# Designing a nanobody against a HigA family antidote protein

The target is a bacterial addiction module antidote protein of the HigA family.

Target sequence: MAYFKDGMPPIHPGEILREEYLVPLDMSANALAVALRVTAARINEIVREERGITPDTALRLARYFGGDARSWLNLQVNYDLKVAERDHGERIETEITPRDPAAAQAGRSPAAK

Starting nanobody, numbered sequentially rather than by an antibody scheme: QVQLQESGGGLVQAGGSLRLSCAASGSSISKYIMGWYRQAPGKQRELVAHSNRKGITIYADSVKGRFTISRDNAKNTVYLQMNSLKPEDTAVYYCNAELIRRGQLPINYWGQGTQVTVSS

In silico complex, binder last:
């Protein structure tokens, strides 16, 4: 298991859609796809955490459930960043020299943000 | 775990009506999101009607106003009343029970299907 900077694995937006919306509303992914006027495959893949949320999907979710499409996109950006850190973070820190050496020391600290 | 058996399909003239039944055994339908799906030859299976455990329903646009899903918990049976049938409603109709639970991916149980054929 890869380590994450904050010690927490990434939360895929599909987990949020499934656990915070579909389960409490007792709604299937297929029923949501009908409501959003998108393919069943799109919603099922998101729910299975195999597909990300695009701006188009975020706008449809916000229209249907209320709230702000930006919130969905923030979840996606946070997920993508954590995955990139897991997969590439150590290599990137090794390959790229910070422009300010003092920032490099802080950035390598276990408490680095 | 739940077993589903559809019945009530057949040949009907356009404009006619049919009522499909889905008898469940092995588990109570009250535990599942119940749905009807259909698949025409060469096409993907599509949701027709969906009834959650609280009785909230969703219908495909193509059937809204013509089809009605309902539950009879005492008979452990789900129905699809199909009115104003059109030739494009011709398909094999499948009953589905979907189990959703916190922290787990959904599980789907399917019946074997019943043929509906709408003649012009």
């Amino acid at each position: 298991m890869a380590y994450f900077k904050d010690g927490m694995p990434p939360i895929h937006p599909g987990e949020i859609l499934r656990e915070e919306y579909l389960v409490p509303l007792d709604m299937s992914a297929n029923a949501l796809a009908v409501a959003l006027r998108v393919t069943a495959a799109r919603i099922n893949e998101i729910v299975r955490e195999e597909r990300g949320i695009t701006p188009d999907t975020a706008l449809r979710l916000a229209r249907y459930f209320g709230g702000d499409a930006r919130s969905w996109l923030n979840l996606q950006v946070n997920y993508d960043l954590k995955v990139a850190e897991r997969d590439h973070g150590e290599r990137i820190e090794t390959e790229i020299t910070p422009r300010d050496p003092a920032a490099a020391q802080a950035g390598r600290s276990p408490a680095a943000k | 775990q739940v077993q589903l058996q559809e019945s009530g399909g057949g040949l009907v003239q356009a404009g006619g009506s049919l009522r499909l039944s889905c008898a469940a055994s092995g588990s109570s339908i009250s535990k599942y999101i119940m749905g009807w799906y259909r698949q025409a030859p060469g096409k993907q299976r599509e949701l027709v009607a969906h009834s959650n455990r609280k009785g909230i329903t969703i219908y495909a646009d193509s059937v809204k106003g013509r089809f009605t899903i309902s539950r009879d918990n005492a008979k452990n049976t789900v129905y699809l009343q199909m009115n104003s049938l059109k030739p494009e409603d011709t398909a094999v109709y499948y009953c589905n029970a979907e189990l959703i639970r916190r922290g787990q991916l959904p599980i789907n149980y399917w019946g074997q299907g019943t043929q509906v054929t709408v003649s012009s």

All structures and binding outcomes here are computed predictions, not measurements.

Trial 1. The substitution is N52K, and its predicted effect on binding is strongly unfavorable. In the starting design, our first reference, Asn52 of the binder's CDR2 loop rests against target Asp26 and hydrogen bonds to its backbone. With lysine, the model finds no reliable binding pose. A positive charge beside an aspartate looks attractive, but lysine is probably too long to reproduce the short amide's bond.

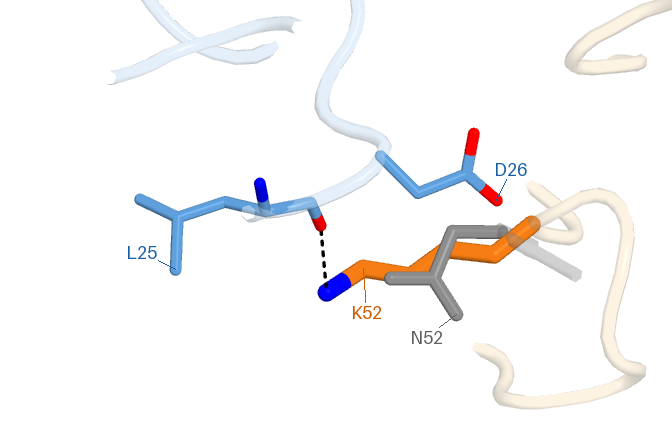
N52K near target Leu25 and Asp26, with the old side chain in gray, the new one in orange and target residues in blue. Throughout, dashed lines are the polar contacts of just the one model drawn; some don't hold up in repeat predictions, and the text doesn't count them.

Trial 2. If the binder instead carries N52Y, it is predicted to bind less strongly than the reference. The contacts between position 52 and target Asp26 disappear, and the nanobody docks differently, with Tyr52 against target Ile16, Glu20 and Leu75. The ring may not fit where asparagine sits, so these new contacts come at the cost of the original arrangement. Asn52 stays.

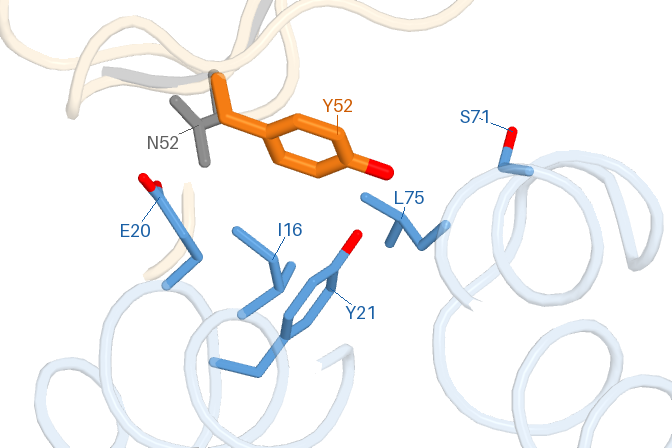
N52Y, with the old binder laid onto the new pose, near target Ile16, Glu20, Tyr21, Ser71 and Leu75.

Trial 3. Let's talk about I58P, which hurts predicted binding. Binder Ile58, in CDR2, lies against Ala31 on a target helix, whereas the proline variant cannot be placed with confidence. Proline has a shorter reach and restricts the backbone, and either could disturb this hydrophobic contact. The reference keeps isoleucine.

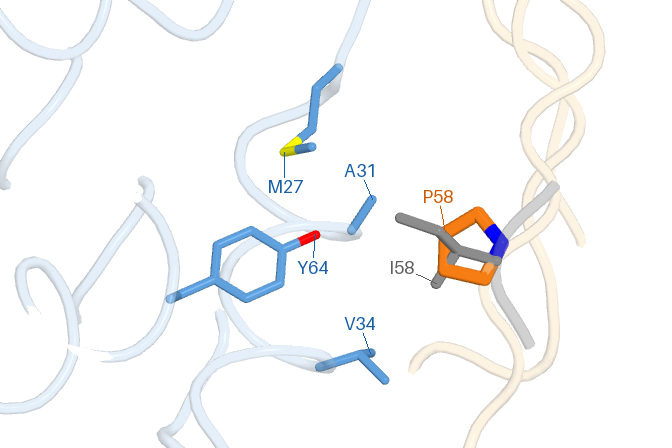
I58P, shown with target Met27, Ala31, Val34 and Tyr64.

Trial 4. Under evaluation is R53W, and the result is a far looser predicted binder than the reference. Arg53 in CDR2 holds target Asp26 in three ways: a salt bridge, close packing and a hydrogen bond from its own backbone. Tryptophan yields no dependable pose. Trading a flexible, positive side chain for a bulky neutral ring probably removes an important charge pairing, and the substitution is dropped.

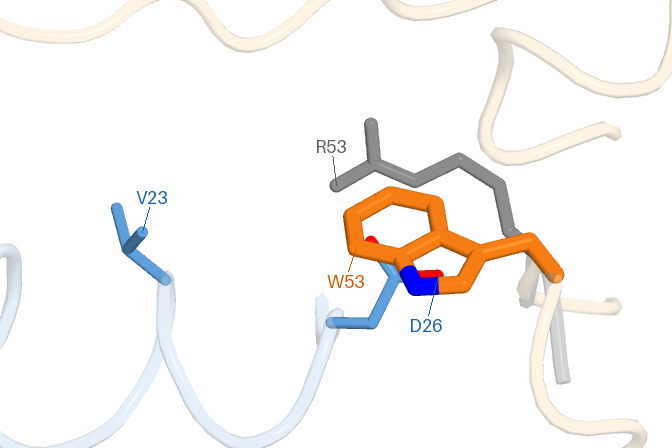
R53W, with the variant laid onto the earlier design's pose, near target Val23 and Asp26.

Trial 5. Per the model, binding after I33V and L105R together moves upward relative to the reference. In CDR1, Ile33 touches target Asp26, Met27 and Ser28, while the smaller valine reaches only Asp26. In CDR3, Leu105 lies against target Arg18, while its replacement sits against target Arg48, bringing like charges together. Binder Asn52 also loses its hydrogen bond to the Asp26 backbone. These contacts do not explain the gain, and neither substitution can be credited alone. Both enter the new reference.

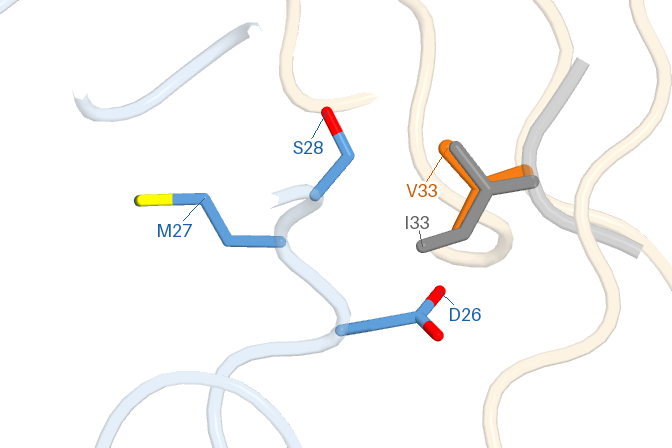
I33V beside target Asp26, Met27 and Ser28.

Trial 6. Computed for R53G with E98W: much weaker binding. In the reference, binder Arg53 pairs with target Asp26, and Glu98 in CDR3 touches target Ser28. The double variant has no convincing docked position. Glycine cannot make the salt bridge, a loss it shares with R53W, and tryptophan at 98 may crowd the target loop. The two effects cannot be separated, and neither substitution is kept.

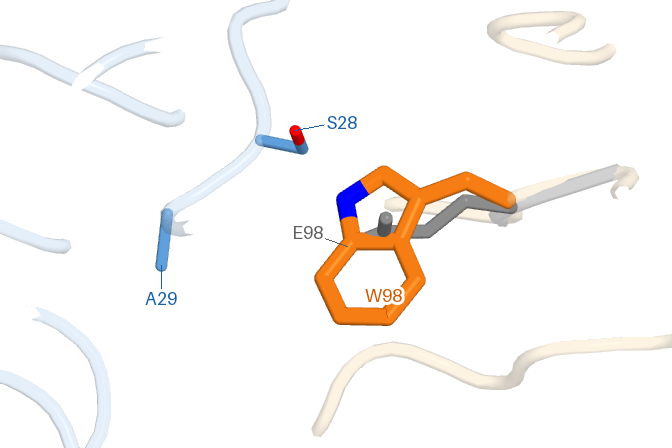
E98W, with the variant laid onto the earlier design's pose, near target Ser28 and Ala29.

Trial 7. The substitution is I56L, and its predicted effect is favorable. Ile56 in CDR2 has no consistent contact with the target, and leucine only grazes target Met27. More happens nearby: binder Asn52 regains its hydrogen bond to the target's Asp26 backbone, while binder Lys54 now bonds to the backbone of target Pro24 and leans on Asp26. Moving the side chain's branch point may help CDR2 settle against the target. Leu56 joins the reference.

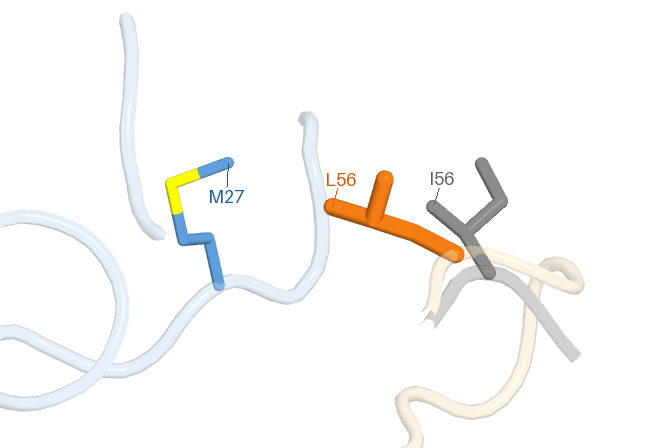
I56L beside target Met27.

Trial 8. With R102S, the binder is expected to hold the target about as strongly as the reference does. Arg102 in CDR3 rests on target Glu19 and hydrogen bonds to its backbone. Serine gives up the packing but still makes a hydrogen bond to Glu19, which suggests that a small polar group can serve here. With no clear gain, the reference retains Arg102.

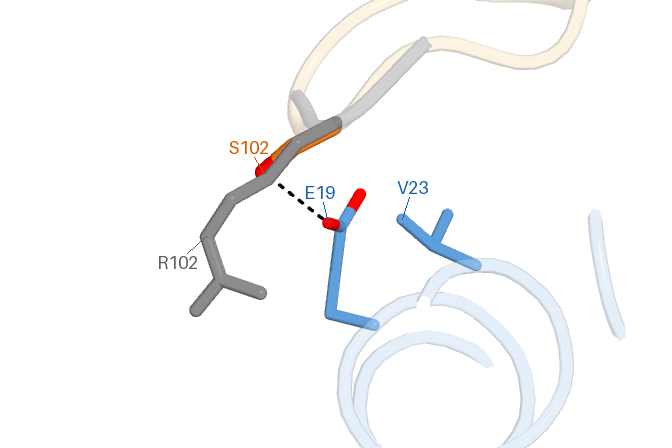
R102S near target Glu19 and Val23.

Trial 9. Consider K54I, which badly hurts predicted binding. Binder Lys54 donates a hydrogen bond to the backbone of target Pro24 and lies along Asp26, where its positive charge should be welcome. With isoleucine, no trustworthy pose emerges. A branched hydrocarbon offers neither the donor nor the charge, a likely reason for the drop. Lys54 stays.

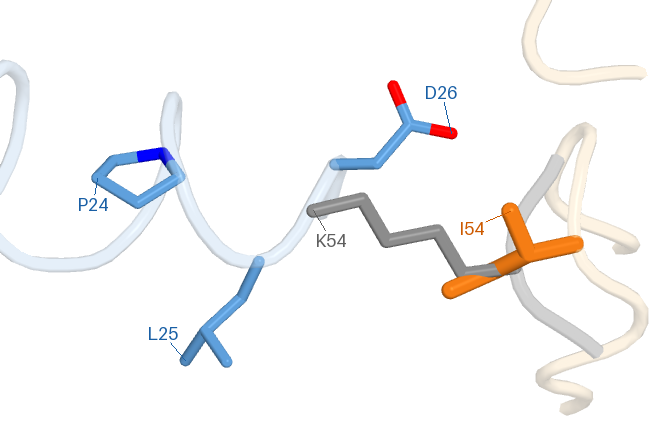
K54I, with the variant laid onto the earlier design's pose, near target Pro24, Leu25 and Asp26.

Trial 10. Here it is I58Y that is evaluated, and the modelled binder is much looser than the reference. Binder Ile58 by now touches both Ala31 and Val34 on the target helix, but the tyrosine variant's placement is uncertain. These small nonpolar residues seem to suit a compact aliphatic partner better than a large ring with a hydroxyl group. The substitution is set aside.

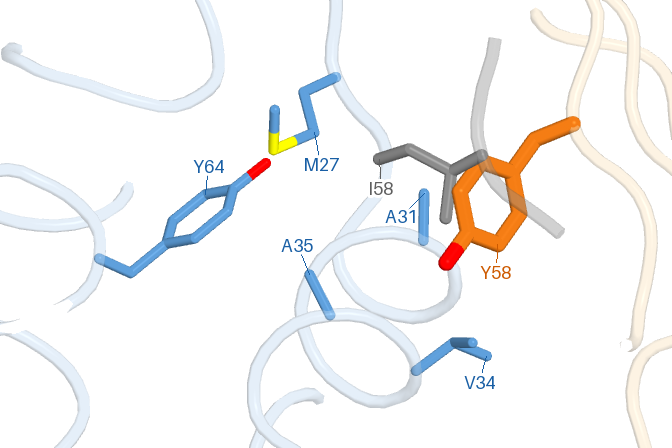
I58Y, shown with target Met27, Ala31, Val34, Ala35 and Tyr64.

Trial 11. According to the model, G103R moves binding neither clearly up nor down. Gly103 in CDR3 hydrogen bonds to target Glu19 through its own backbone, and arginine preserves that bond. Binder Ile100 also picks up a contact with target Asp26, without evident benefit. A bond made by the main chain can survive a change of side chain, which may explain the tolerance. The reference keeps glycine.

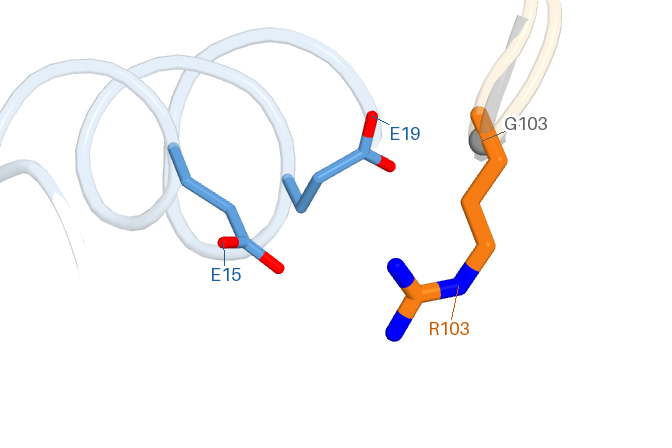
G103R near target Glu15 and Glu19.

Trial 12. Computed for H50F: tighter binding to the target. His50 in CDR2 touches target Met27, Ser28 and Ala31, and phenylalanine keeps the two nonpolar partners, Met27 and Ala31. Around it, binder Leu56 settles onto target Met27, Ile58 extends to target Ala35, and framework Asp61 packs against target Arg37. A more hydrophobic ring probably matches this patch better and lets its neighbors close in. Phe50 is carried into the reference.

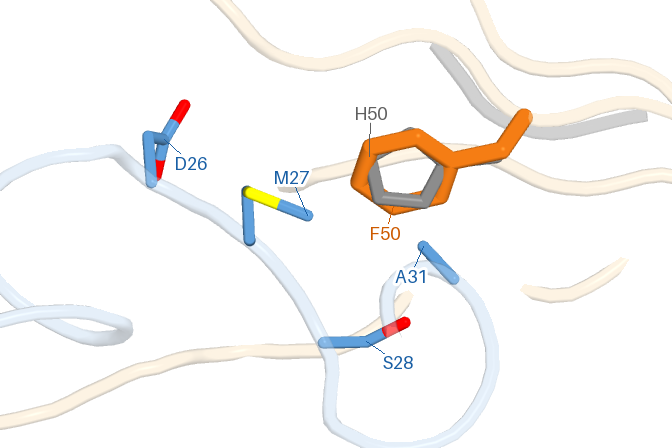
H50F beside target Asp26, Met27, Ser28 and Ala31.

Trial 13. The substitution is N52K, now on the updated reference, and its predicted effect is again strongly unfavorable. Binder Asn52 here hydrogen bonds to the backbones of both target Leu25 and Asp26, and lysine leaves the model without a credible pose. The same result in two backgrounds suggests that asparagine's size and bonding geometry matter more here than an extra positive charge. Asn52 remains.

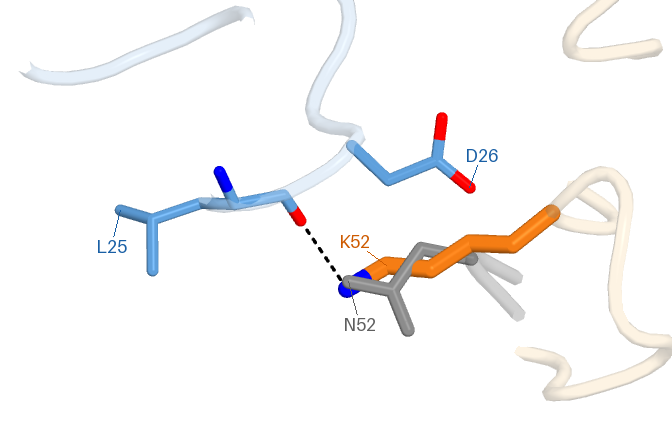
N52K in the updated binder, near target Leu25 and Asp26.

Trial 14. If the binder takes on I58T and Y59T, it is predicted to bind far less strongly. Ile58 covers target Ala31, Val34 and Ala35, while its CDR2 neighbor Tyr59 only brushes Val34. With two threonines, the complex cannot be modelled confidently. Poorer hydrophobic packing at 58 would fit the proline and tyrosine results there, but Tyr59 could also be supporting the nanobody's own structure. Neither substitution is kept.

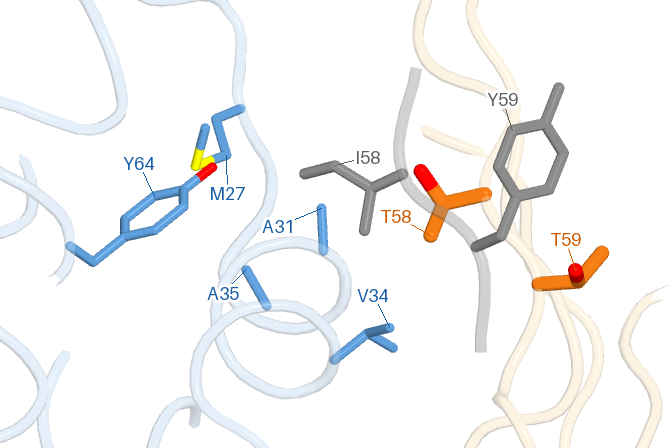
I58T and Y59T, shown with target Met27, Ala31, Val34, Ala35 and Tyr64.

Trial 15. Let's look at F50N with I100P, a pair that sharply lowers predicted binding. Binder Asn50 still touches target Ala31 but loses Met27. In CDR3, Ile100 lies against target Val23, Met27 and Ser28, whereas proline merely skims Asp26. Other binder contacts go too: Val33 with target Asp26, Leu56 with target Met27, and the Arg102 hydrogen bond to the target's Glu19 backbone. A new salt bridge from binder Arg105 to target Glu50 does not compensate. Uncovering Met27 is a plausible cause, though neither substitution is isolated. The reference is unchanged.

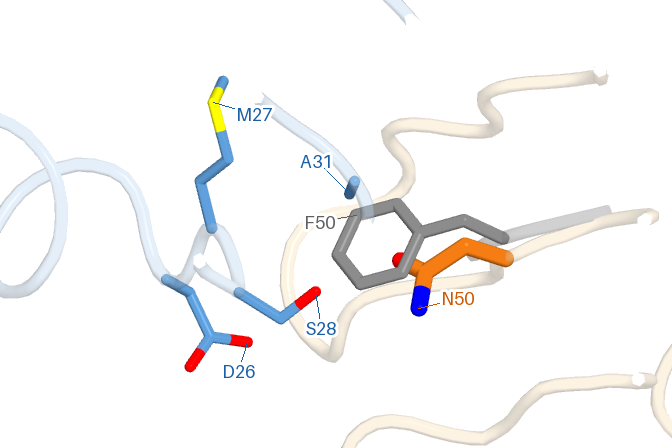
F50N beside target Asp26, Met27, Ser28 and Ala31.

Trial 16. Under evaluation is K54L, which gives a far looser predicted binder than the reference. In place of lysine's contacts with target Pro24 and Asp26, Leu54 meets a different surface, made of target Ser71, Trp72 and Leu75. Binder Leu56, Ile58 and Asp61 lose their packing against target Met27, Ala35 and Arg37, respectively. As with K54I, a nonpolar side chain seems unable to hold this part of CDR2 in its place. Lys54 is retained.

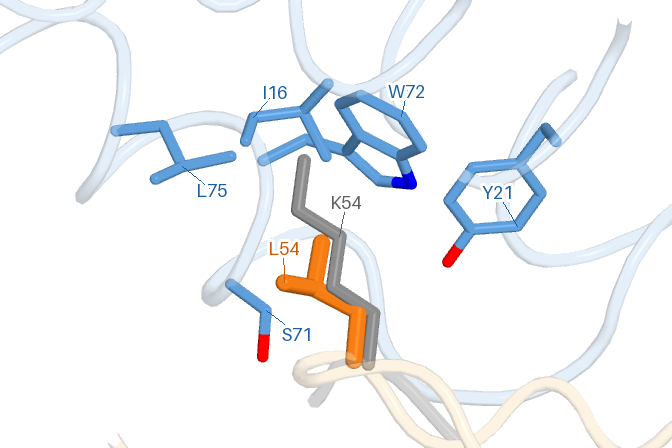
K54L, with the old binder laid onto the new pose, near target Ile16, Tyr21, Ser71, Trp72 and Leu75.

The best design overall is the reference from trial 12, which carries I33V, H50F, I56L and L105R. It is predicted to bind far better than the starting nanobody, and its interface is modelled with confidence.

Final sequence: QVQLQESGGGLVQAGGSLRLSCAASGSSISKYVMGWYRQAPGKQRELVAFSNRKGLTIYADSVKGRFTISRDNAKNTVYLQMNSLKPEDTAVYYCNAELIRRGQRPINYWGQGTQVTVSS

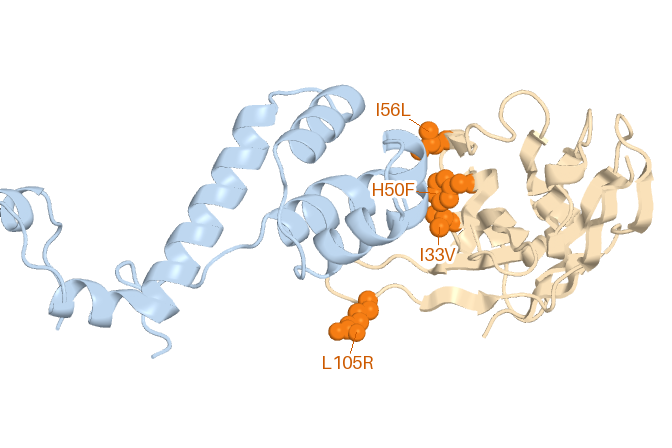
The whole final complex, with the target in pale blue, the binder in pale orange and the side chains that differ from the start as orange spheres.

So what does this target want from a binder? The predictions favor, first, a polar grip on its Asp26 and the adjoining backbone. That means a short amide at binder position 52 to bond with the main chain of target Leu25 and Asp26, arginine at 53 for the salt bridge to Asp26, and lysine at 54 to reach the backbone of target Pro24.

Second, they favor hydrophobic cover for target Met27 and the helix bearing Ala31, Val34 and Ala35. Binder Phe50, Leu56 and Ile100 surround the methionine, while Ile58 and framework Leu47 lie along the helix. Binder Tyr37 adds a hydrogen bond to target Asn30, and Asp61 a salt bridge to target Arg37, though no trial tests these framework residues. Val33 and Arg105 are supported only as a pair. Binder positions 102 and 103 look more forgiving, since each accepts a very different side chain while keeping a hydrogen bond to target Glu19.

The predictions argue against long or bulky residues at binder position 52, removing the charge at 53, aliphatic residues at 54, and proline or tyrosine at 58. Less directly, the paired substitutions warn against small polar residues at 50 and 58 and proline at 100. New contacts on another part of the target do not make up for losing the predicted hold around Asp26 and Met27.